# Reworking a minibinder surface against an SPOR domain

The target is the SPOR domain-containing protein from a Cytophagales bacterium, possibly a single domain of it.

Target sequence: MPTTTGYEYQRGGHPFELRTGHHVVVAVFATYEGAERYTARLNYNGYPAAKFGYLSVREQYYVYISYSADDVGQARTERDRVRRINRDQFSKAWVLSVVDRE

Starting binder, a 79-residue minibinder: SKNKVSLTKGDKRLVLEKTDNPNTYELELYEKKSDNRWIFIVYYEGTLELTKEDAKDAAEFFDLDEDFIDEIFEKFKAQ

The predicted pose of the binder on its target:
């Protein structure tokens, strides 16, 4: 379990729950620490807007370099762009679309 | 219905549906949990081709067979 300190984002029941919308995901981790470290490395190496979040229904953390609240086309365009620019690292970038449903 | 199909394979369920918008389809993924409830995981929306592409890109991360994805799209076209 992630620690109980210092985290303010919450949707569902988890402090780091992903927002609804479309995320260009570049890595998936089982632990908070793995996602945090990978995100920090991205932030330092040319992707300062990279973030990560939790998907409770899968109990995994997703590292994303782009977010669009309501435009999946923008997310697809950004996915294709990063795949092209950084094939070695982002050839498998993909779109994760989160919506509230029961 | 001619506008909606559902397939179940193991603990995965896919639902593919034509929406009210022109040339726009929605694919939903559900997963059966240990208490036998089906839980909504993710969805994709777009043309049939774009929706299938998004689903296949995501397949390995949701333990979803690409053949199962192909199957629901083929079933949808055949009805």
């Amino acid at each position: 379990m992630p620690t109980t300190t210092g985290y303010e984002y919450q949707r569902g029941g988890h402090p780091f729950e992903l927002r609804t919308g479309h995320h260009v995901v570049v890595a998936v981790f089982a632990t908070y620490e793995g996602a945090e470290r990978y995100t920090a490395r991205l932030n330092y190496n040319g992707y300062p807007a990279a973030k990560f979040g939790y998907l409770s229904v899968r109990e995994q953390y997703y590292v994303y370099i782009s977010y669009s609240a309501d435009d999946v086309g923008q997310a697809r365009t950004e996915r294709d762009r990063v795949r092209r620019i950084n094939r070695d690292q982002f050839s498998k970038a993909w779109v994760l679309s989160v919506v509230d449903r029961e | 219905s001619k506008n909606k199909v559902s397939l179940t394979k193991g603990d995965k369920r896919l639902v593919l549906e034509k929406t009210d918008n022109p040339n726009t389809y929605e694919l939903e993924l559900y997963e059966k949990k240990s208490d036998n409830r089906w839980i909504f995981i993710v969805y994709y929306e777009g043309t049939l081709e774009l929706t299938k592409e998004d689903a296949k890109d995501a397949a390995e991360f949701f333990d979803l067979d690409e053949d199962f994805i192909d199957e629901i799209f083929e079933k949808f076209k055949a009805q």

Every structure described here, and every judgment of stronger or weaker binding, comes from computation and not from laboratory measurement.

## 1. Lys33→Leu with Asp57→Tyr

The first variant paired Lys33→Leu, on the binder's strand 3, with Asp57→Tyr, on its helix 1. Together these mutations were predicted to be strongly deleterious. In the starting design, the Lys33 side chain hydrogen-bonded to the backbone of target Val57, while Asp57 formed salt bridges with target Arg79 and Arg83. The variant could not be placed reliably on the target, so its new contacts are unknown. Both replacements gave up a charged side chain, and losing the acid beside two arginines probably hurt, but the pair cannot be separated here. The starting design remained the running best.

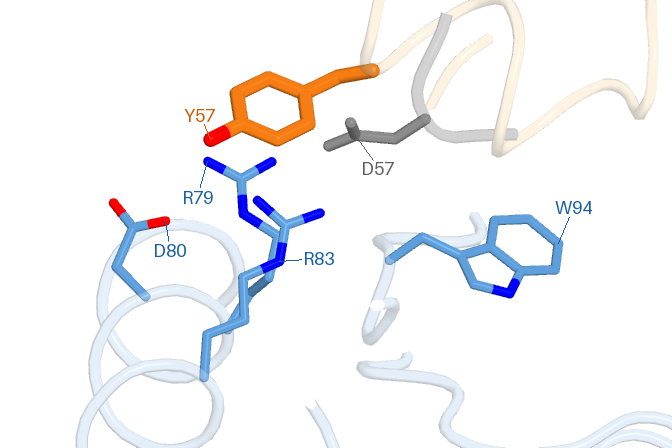
Asp57→Tyr near target Arg79, Asp80, Arg83 and Trp94, with the old side chain in gray, the new one in orange and the target's residues in blue; the variant is laid onto the earlier design's pose. Here and below, any dashes link polar atoms that lie close in one sampled model; a bond that most other predictions lack is treated as absent in the text.

## 2. Asp57→Gln

This variant changed only Asp57 on helix 1, to glutamine. Predicted binding was much weaker. Asp57 had bridged target Arg79 and Arg83, and once again the model offered no dependable pose to show what replaced those contacts. Glutamine is polar but uncharged, so the likeliest reason is the loss of the negative charge facing two arginines. With a single mutation, the predicted loss belongs to this position alone. The starting design was kept.

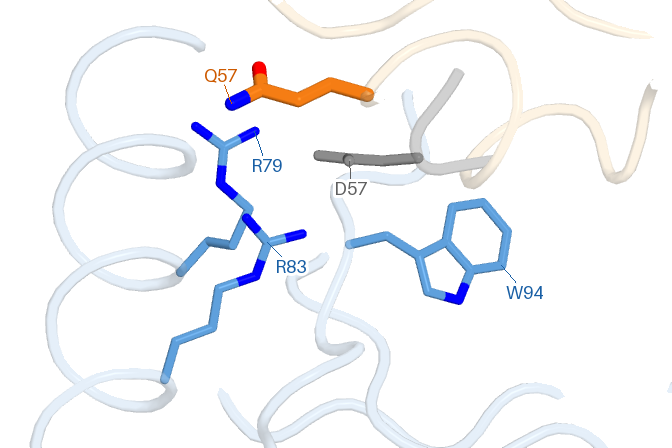
Asp57→Gln near target Arg79, Arg83 and Trp94, with the variant laid onto the earlier design's pose.

## 3. Glu60→Pro with Phe68→Lys

Here Glu60→Pro, on helix 1, was combined with Phe68→Lys, on helix 2. The variant was expected to be a far weaker binder. Glu60 had formed a salt bridge with target Lys92, whereas Phe68 had no lasting contact with the target. No trustworthy interface was predicted for the variant. Proline cannot keep the salt bridge and tends to disrupt helices, which may account for much of the damage, though a contribution from Phe68→Lys cannot be excluded. Neither mutation was carried forward.

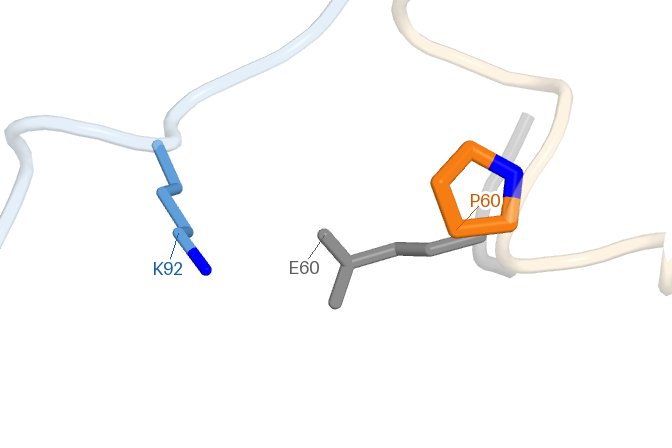
Glu60→Pro near target Lys92, with the variant laid onto the earlier design's pose.

## 4. Tyr43→Gln

Tyr43, on strand 4, was replaced by glutamine. The mutation was predicted to boost binding by a large margin. Tyr43 had packed on target Ser97 and Val99; Gln43 kept only the Val99 contact. Elsewhere, the binder's Tyr44 now packed on Ser97, and its Glu53 formed a salt bridge with target Arg79. The added pairing of opposite charges may have contributed, but the contacts do not fully explain so large a gain. The variant became the running best, carrying Gln43 forward.

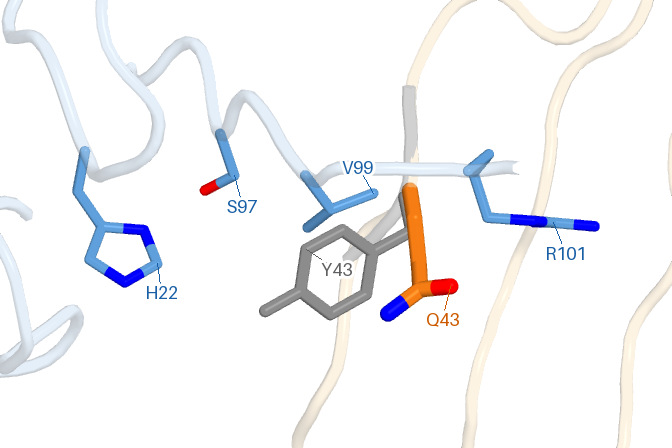
Tyr43→Gln near target His22, Ser97, Val99 and Arg101.

## 5. Ile41→Glu

Ile41, also on strand 4, was changed to glutamate. This was expected to hurt binding badly. The isoleucine had packed on target Val57 and Arg58, and the glutamate variant yielded no pose firm enough to interpret. An acid might have been imagined to suit Arg58, but it is a poor match for Val57, and the loss of a greasy side chain there is a plausible cause. Ile41 stayed in the running best.

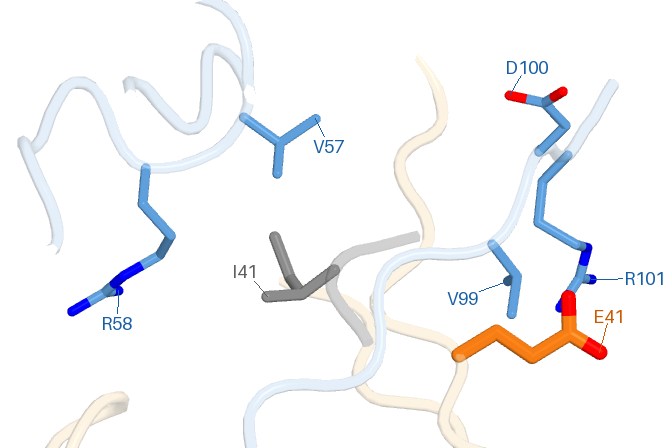
Ile41→Glu near target Val57, Arg58, Val99, Asp100 and Arg101, with the variant laid onto the earlier design's pose.

## 6. Asn36→Gly with Leu50→Glu

This variant joined Asn36→Gly, on strand 4, to Leu50→Glu, on helix 1. It was predicted to be beneficial, by a clear margin. Position 36 had no steady target contact before or after. At position 50, leucine had packed on target Arg76; glutamate preserved that packing and added a salt bridge to the same arginine. The new charge pairing is a reasonable explanation, although the two mutations were never tested apart, so Gly36 may also have played a part. Both entered the running best.

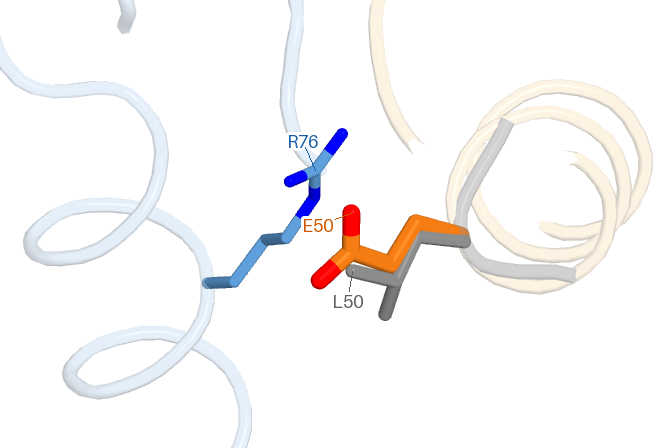
Leu50→Glu near target Arg76.

## 7. Phe61→Tyr

Phe61, on helix 1, was changed to tyrosine. The mutation was predicted to be neutral. Phenylalanine had packed on target Val28 and Trp94, while its backbone hydrogen-bonded to Arg58. Tyrosine reproduced all of these contacts. The two residues share an aromatic ring of similar size, which probably explains why the extra hydroxyl made little difference. With no predicted advantage, the running best kept Phe61.

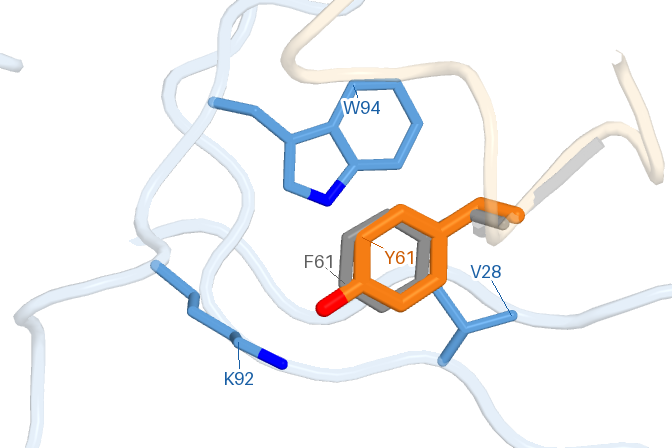
Phe61→Tyr near target Val28, Lys92 and Trp94.

## 8. Ile41→Ala

Position 41 on strand 4 was revisited, this time with alanine. Predicted binding fell sharply. Ile41 had packed on both Val57 and Arg58 of the target; Ala41 still touched Val57 but lost Arg58. A new contact between the binder's Phe62 and target Leu55 did not compensate. Alanine is nonpolar but small, so the likely problem was lost bulk. Taken with the glutamate variant, this suggests the position needs a side chain both nonpolar and large enough to fill the space. Ile41 was retained.

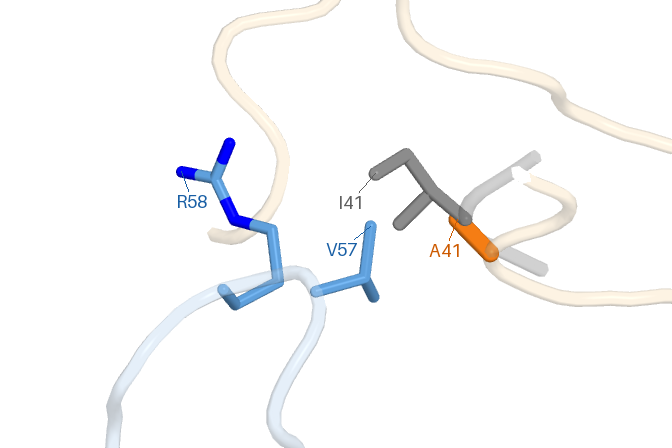
Ile41→Ala near target Val57 and Arg58.

## 9. Val42→Thr

Val42, the neighboring residue on strand 4, became threonine. The variant was expected to be a stronger binder, by a clear margin. Valine had made only glancing contact with target Leu96 and Ser97. The threonine side chain instead hydrogen-bonded to the backbone of Ser97, and the binder's Glu31 also packed on target Arg58. Threonine is close to valine in size but carries a hydroxyl, so the new polar contact probably helped. Thr42 was carried forward in the new running best.

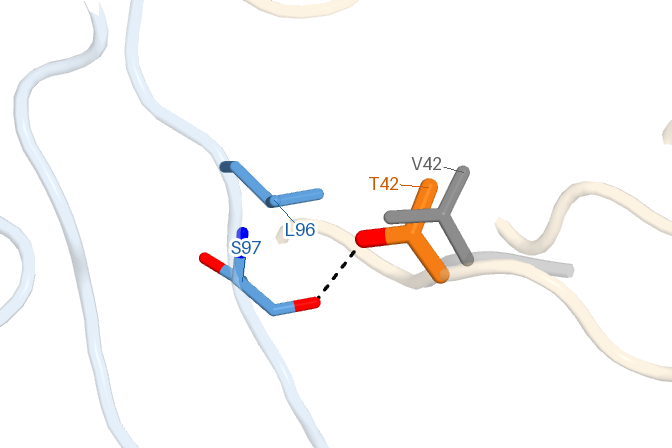
Val42→Thr near target Leu96 and Ser97.

## 10. Thr42→Lys with Glu50→Ile

This variant changed Thr42, on strand 4, to lysine and Glu50, on helix 1, to isoleucine. The combination was predicted to diminish binding severely. Thr42 had hydrogen-bonded to the Ser97 backbone, and Glu50 had both packed on and salt-bridged target Arg76. What the replacements did is unclear, since the predicted complex was unreliable. Isoleucine cannot pair with Arg76 by charge, which may have mattered, but the long, charged lysine could equally be responsible. The running best kept Thr42 and Glu50.

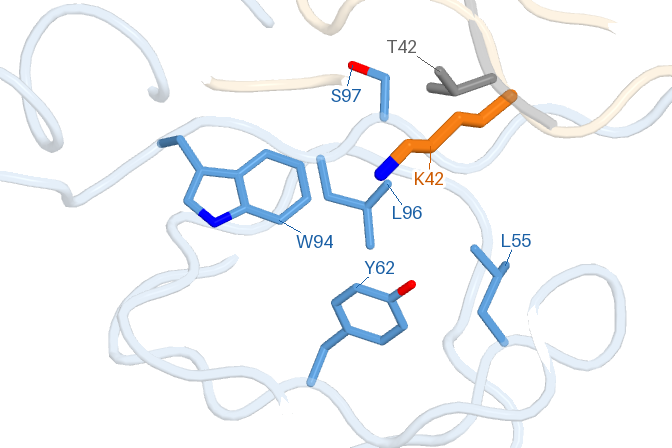
Thr42→Lys near target Leu55, Tyr62, Trp94, Leu96 and Ser97, with the variant laid onto the earlier design's pose.

## 11. Lys33→Arg

Lys33, on strand 3, was replaced by arginine. The change was predicted to be neutral. Like lysine, Arg33 used its side chain to hydrogen-bond to the backbone of target Val57. Packing between the binder's Glu31 and target Arg58 disappeared, without a noticeable predicted cost. Both side chains are long and positively charged, which likely explains their interchangeability. Lys33 remained in place.

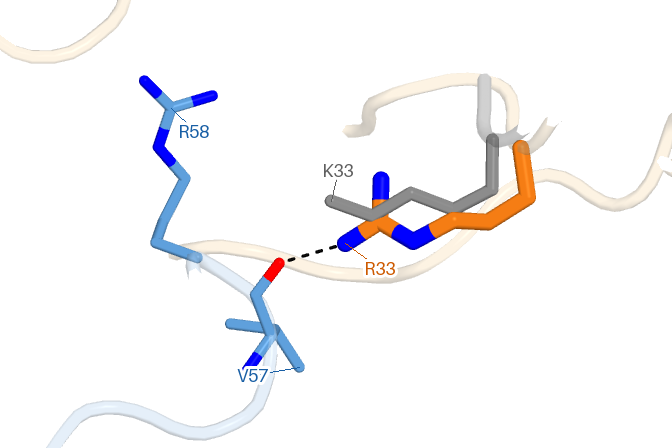
Lys33→Arg near target Val57 and Arg58.

## 12. Tyr44→Phe

Tyr44, on strand 4, was changed to phenylalanine. Predicted binding was essentially unchanged. The tyrosine side chain had hydrogen-bonded to the backbone of target Val95 and packed on Val95 and Ser97; Phe44 only grazed Val95. The binder's Glu53 also lost its salt bridge with Arg79, along with an unfavorable approach to target Asp80, while Glu45 gained packing on Val72. These contacts do not clearly explain why the overall prediction held steady. The running best kept Tyr44.

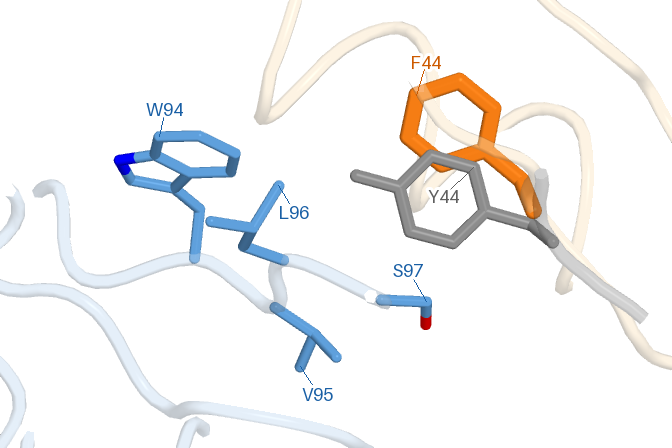
Tyr44→Phe near target Trp94, Val95, Leu96 and Ser97.

## 13. Lys12→Asp with Glu31→Ile

Here Lys12→Asp, on strand 2, accompanied Glu31→Ile, on strand 3. The pair was expected to hurt, by a clear margin. Lys12 had sat near target Arg58, a pairing of like charges, but Asp12 made no lasting contact in its place. Glu31 had packed on and salt-bridged Arg58; Ile31 made only slight contact with Val57 and Arg58. The binder's Tyr44 also lost its packing on Ser97. Removing the acid opposite Arg58 is a likely cause, though the mutations were not separated. Neither was adopted.

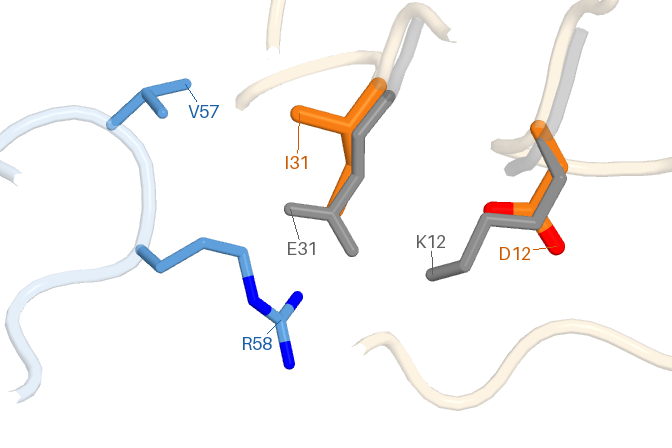
Lys12→Asp and Glu31→Ile near target Val57 and Arg58.

## 14. Glu60→Asp with Phe62→Trp

This variant combined two helix 1 mutations, Glu60→Asp and Phe62→Trp. It was predicted to be strongly deleterious. Glu60 had salt-bridged target Lys92, a contact that Asp60 did not maintain. Phe62 had packed on Arg58, Trp94 and Leu96; Trp62 kept all three and added Leu55. Elsewhere, Glu31 lost its packing on Arg58, and Tyr44 lost its packing on Val95 and Ser97. Aspartate has the same charge as glutamate but is shorter, which may explain the lost salt bridge. The bulkier tryptophan may also have contributed. The running best was unchanged.

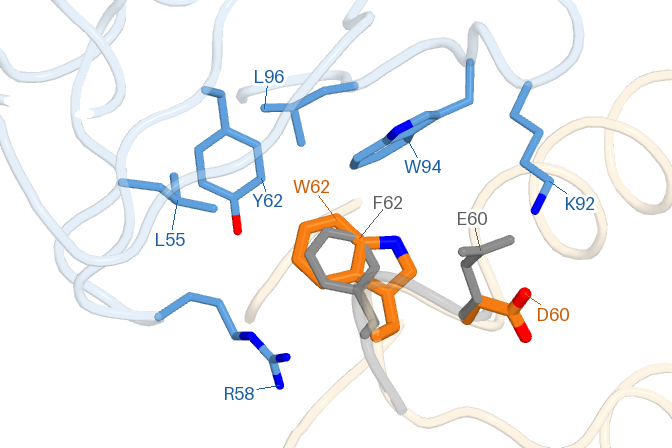
Glu60→Asp and Phe62→Trp near target Leu55, Arg58, Tyr62, Lys92, Trp94 and Leu96.

## 15. Glu31→Gly with Glu60→Leu

Glu31→Gly, on strand 3, was paired with Glu60→Leu, on helix 1. Predicted binding was plainly weaker. Glu31 had packed on and salt-bridged target Arg58, and Glu60 had salt-bridged Lys92; neither replacement made a steady target contact. Lys33 also lost its hydrogen bond to the Val57 backbone. The loss of two acids facing basic target residues is the simplest explanation, but their separate shares are unknown. Both glutamates stayed.

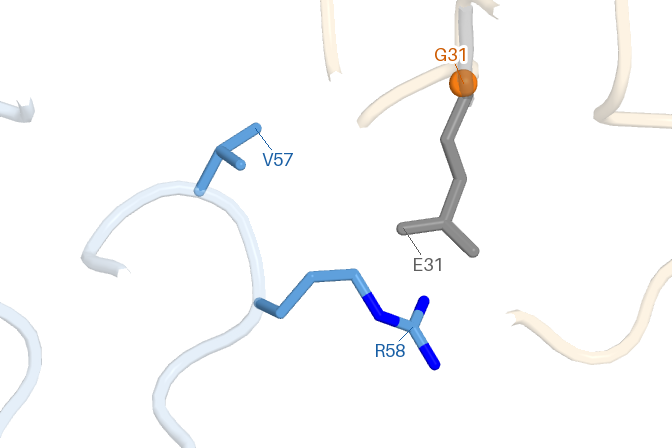
Glu31→Gly near target Val57 and Arg58.

## 16. Tyr30→Leu

Tyr30, on strand 3, was replaced by leucine. The mutation was predicted to be neutral. Tyrosine had hydrogen-bonded to target Arg101, whereas Leu30 made no steady contact. That polar contact therefore seems to have contributed little to the overall prediction, perhaps because the binder's Glu28 also engages Arg101 through a salt bridge. Tyr30 was retained.

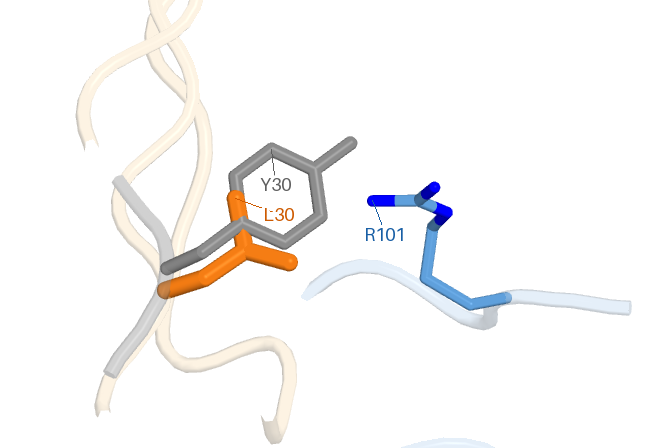
Tyr30→Leu near target Arg101.

## The overall best design

The overall best was the variant from trial 9, which carries Asn36→Gly, Val42→Thr, Tyr43→Gln and Leu50→Glu. It was predicted to be a far stronger binder than the starting design.

Final binder sequence: SKNKVSLTKGDKRLVLEKTDNPNTYELELYEKKSDGRWIFITQYEGTLEETKEDAKDAAEFFDLDEDFIDEIFEKFKAQ

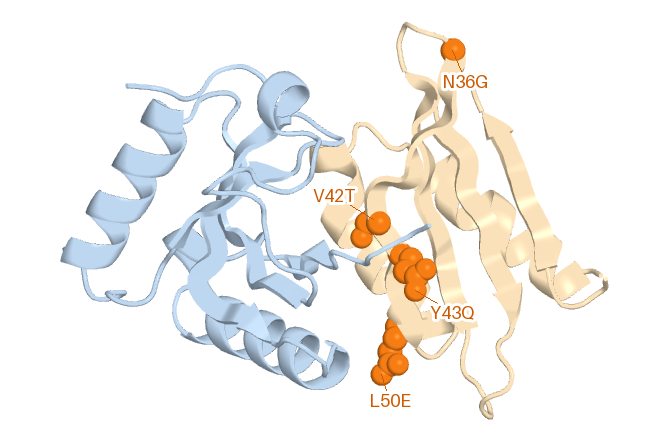
The whole final complex, with the target in pale blue, the binder in pale orange and the side chains that differ from the start as orange spheres.

## What this target wants from a binder

The predictions favor an acidic helix 1 facing the target's basic residues. Asp57 has the clearest support: even uncharged glutamine was predicted to be far worse opposite Arg79 and Arg83. Glutamate at position 50 appears to suit Arg76, though it was only ever changed alongside another residue. Glu60, opposite Lys92, and Glu31, opposite Arg58, also look worth keeping; every variant that altered them was predicted to be worse, but always with a second mutation present.

Strand 4 needs more varied chemistry. Position 41 calls for a bulky nonpolar side chain against Val57 and Arg58, since both glutamate and alanine fared much worse. Position 42 favors small, polar threonine over valine, and position 43 favors glutamine over tyrosine. On helix 1, position 61 accepts either phenylalanine or tyrosine against Val28 and Trp94.

Some positions appear tolerant: arginine can stand in for Lys33, phenylalanine for Tyr44 and leucine for Tyr30. The main things to avoid are removing acids that face arginine or lysine, and shrinking or charging the nonpolar contact at position 41. Proline at position 60 and tryptophan at position 62 also look risky, although neither was tested alone.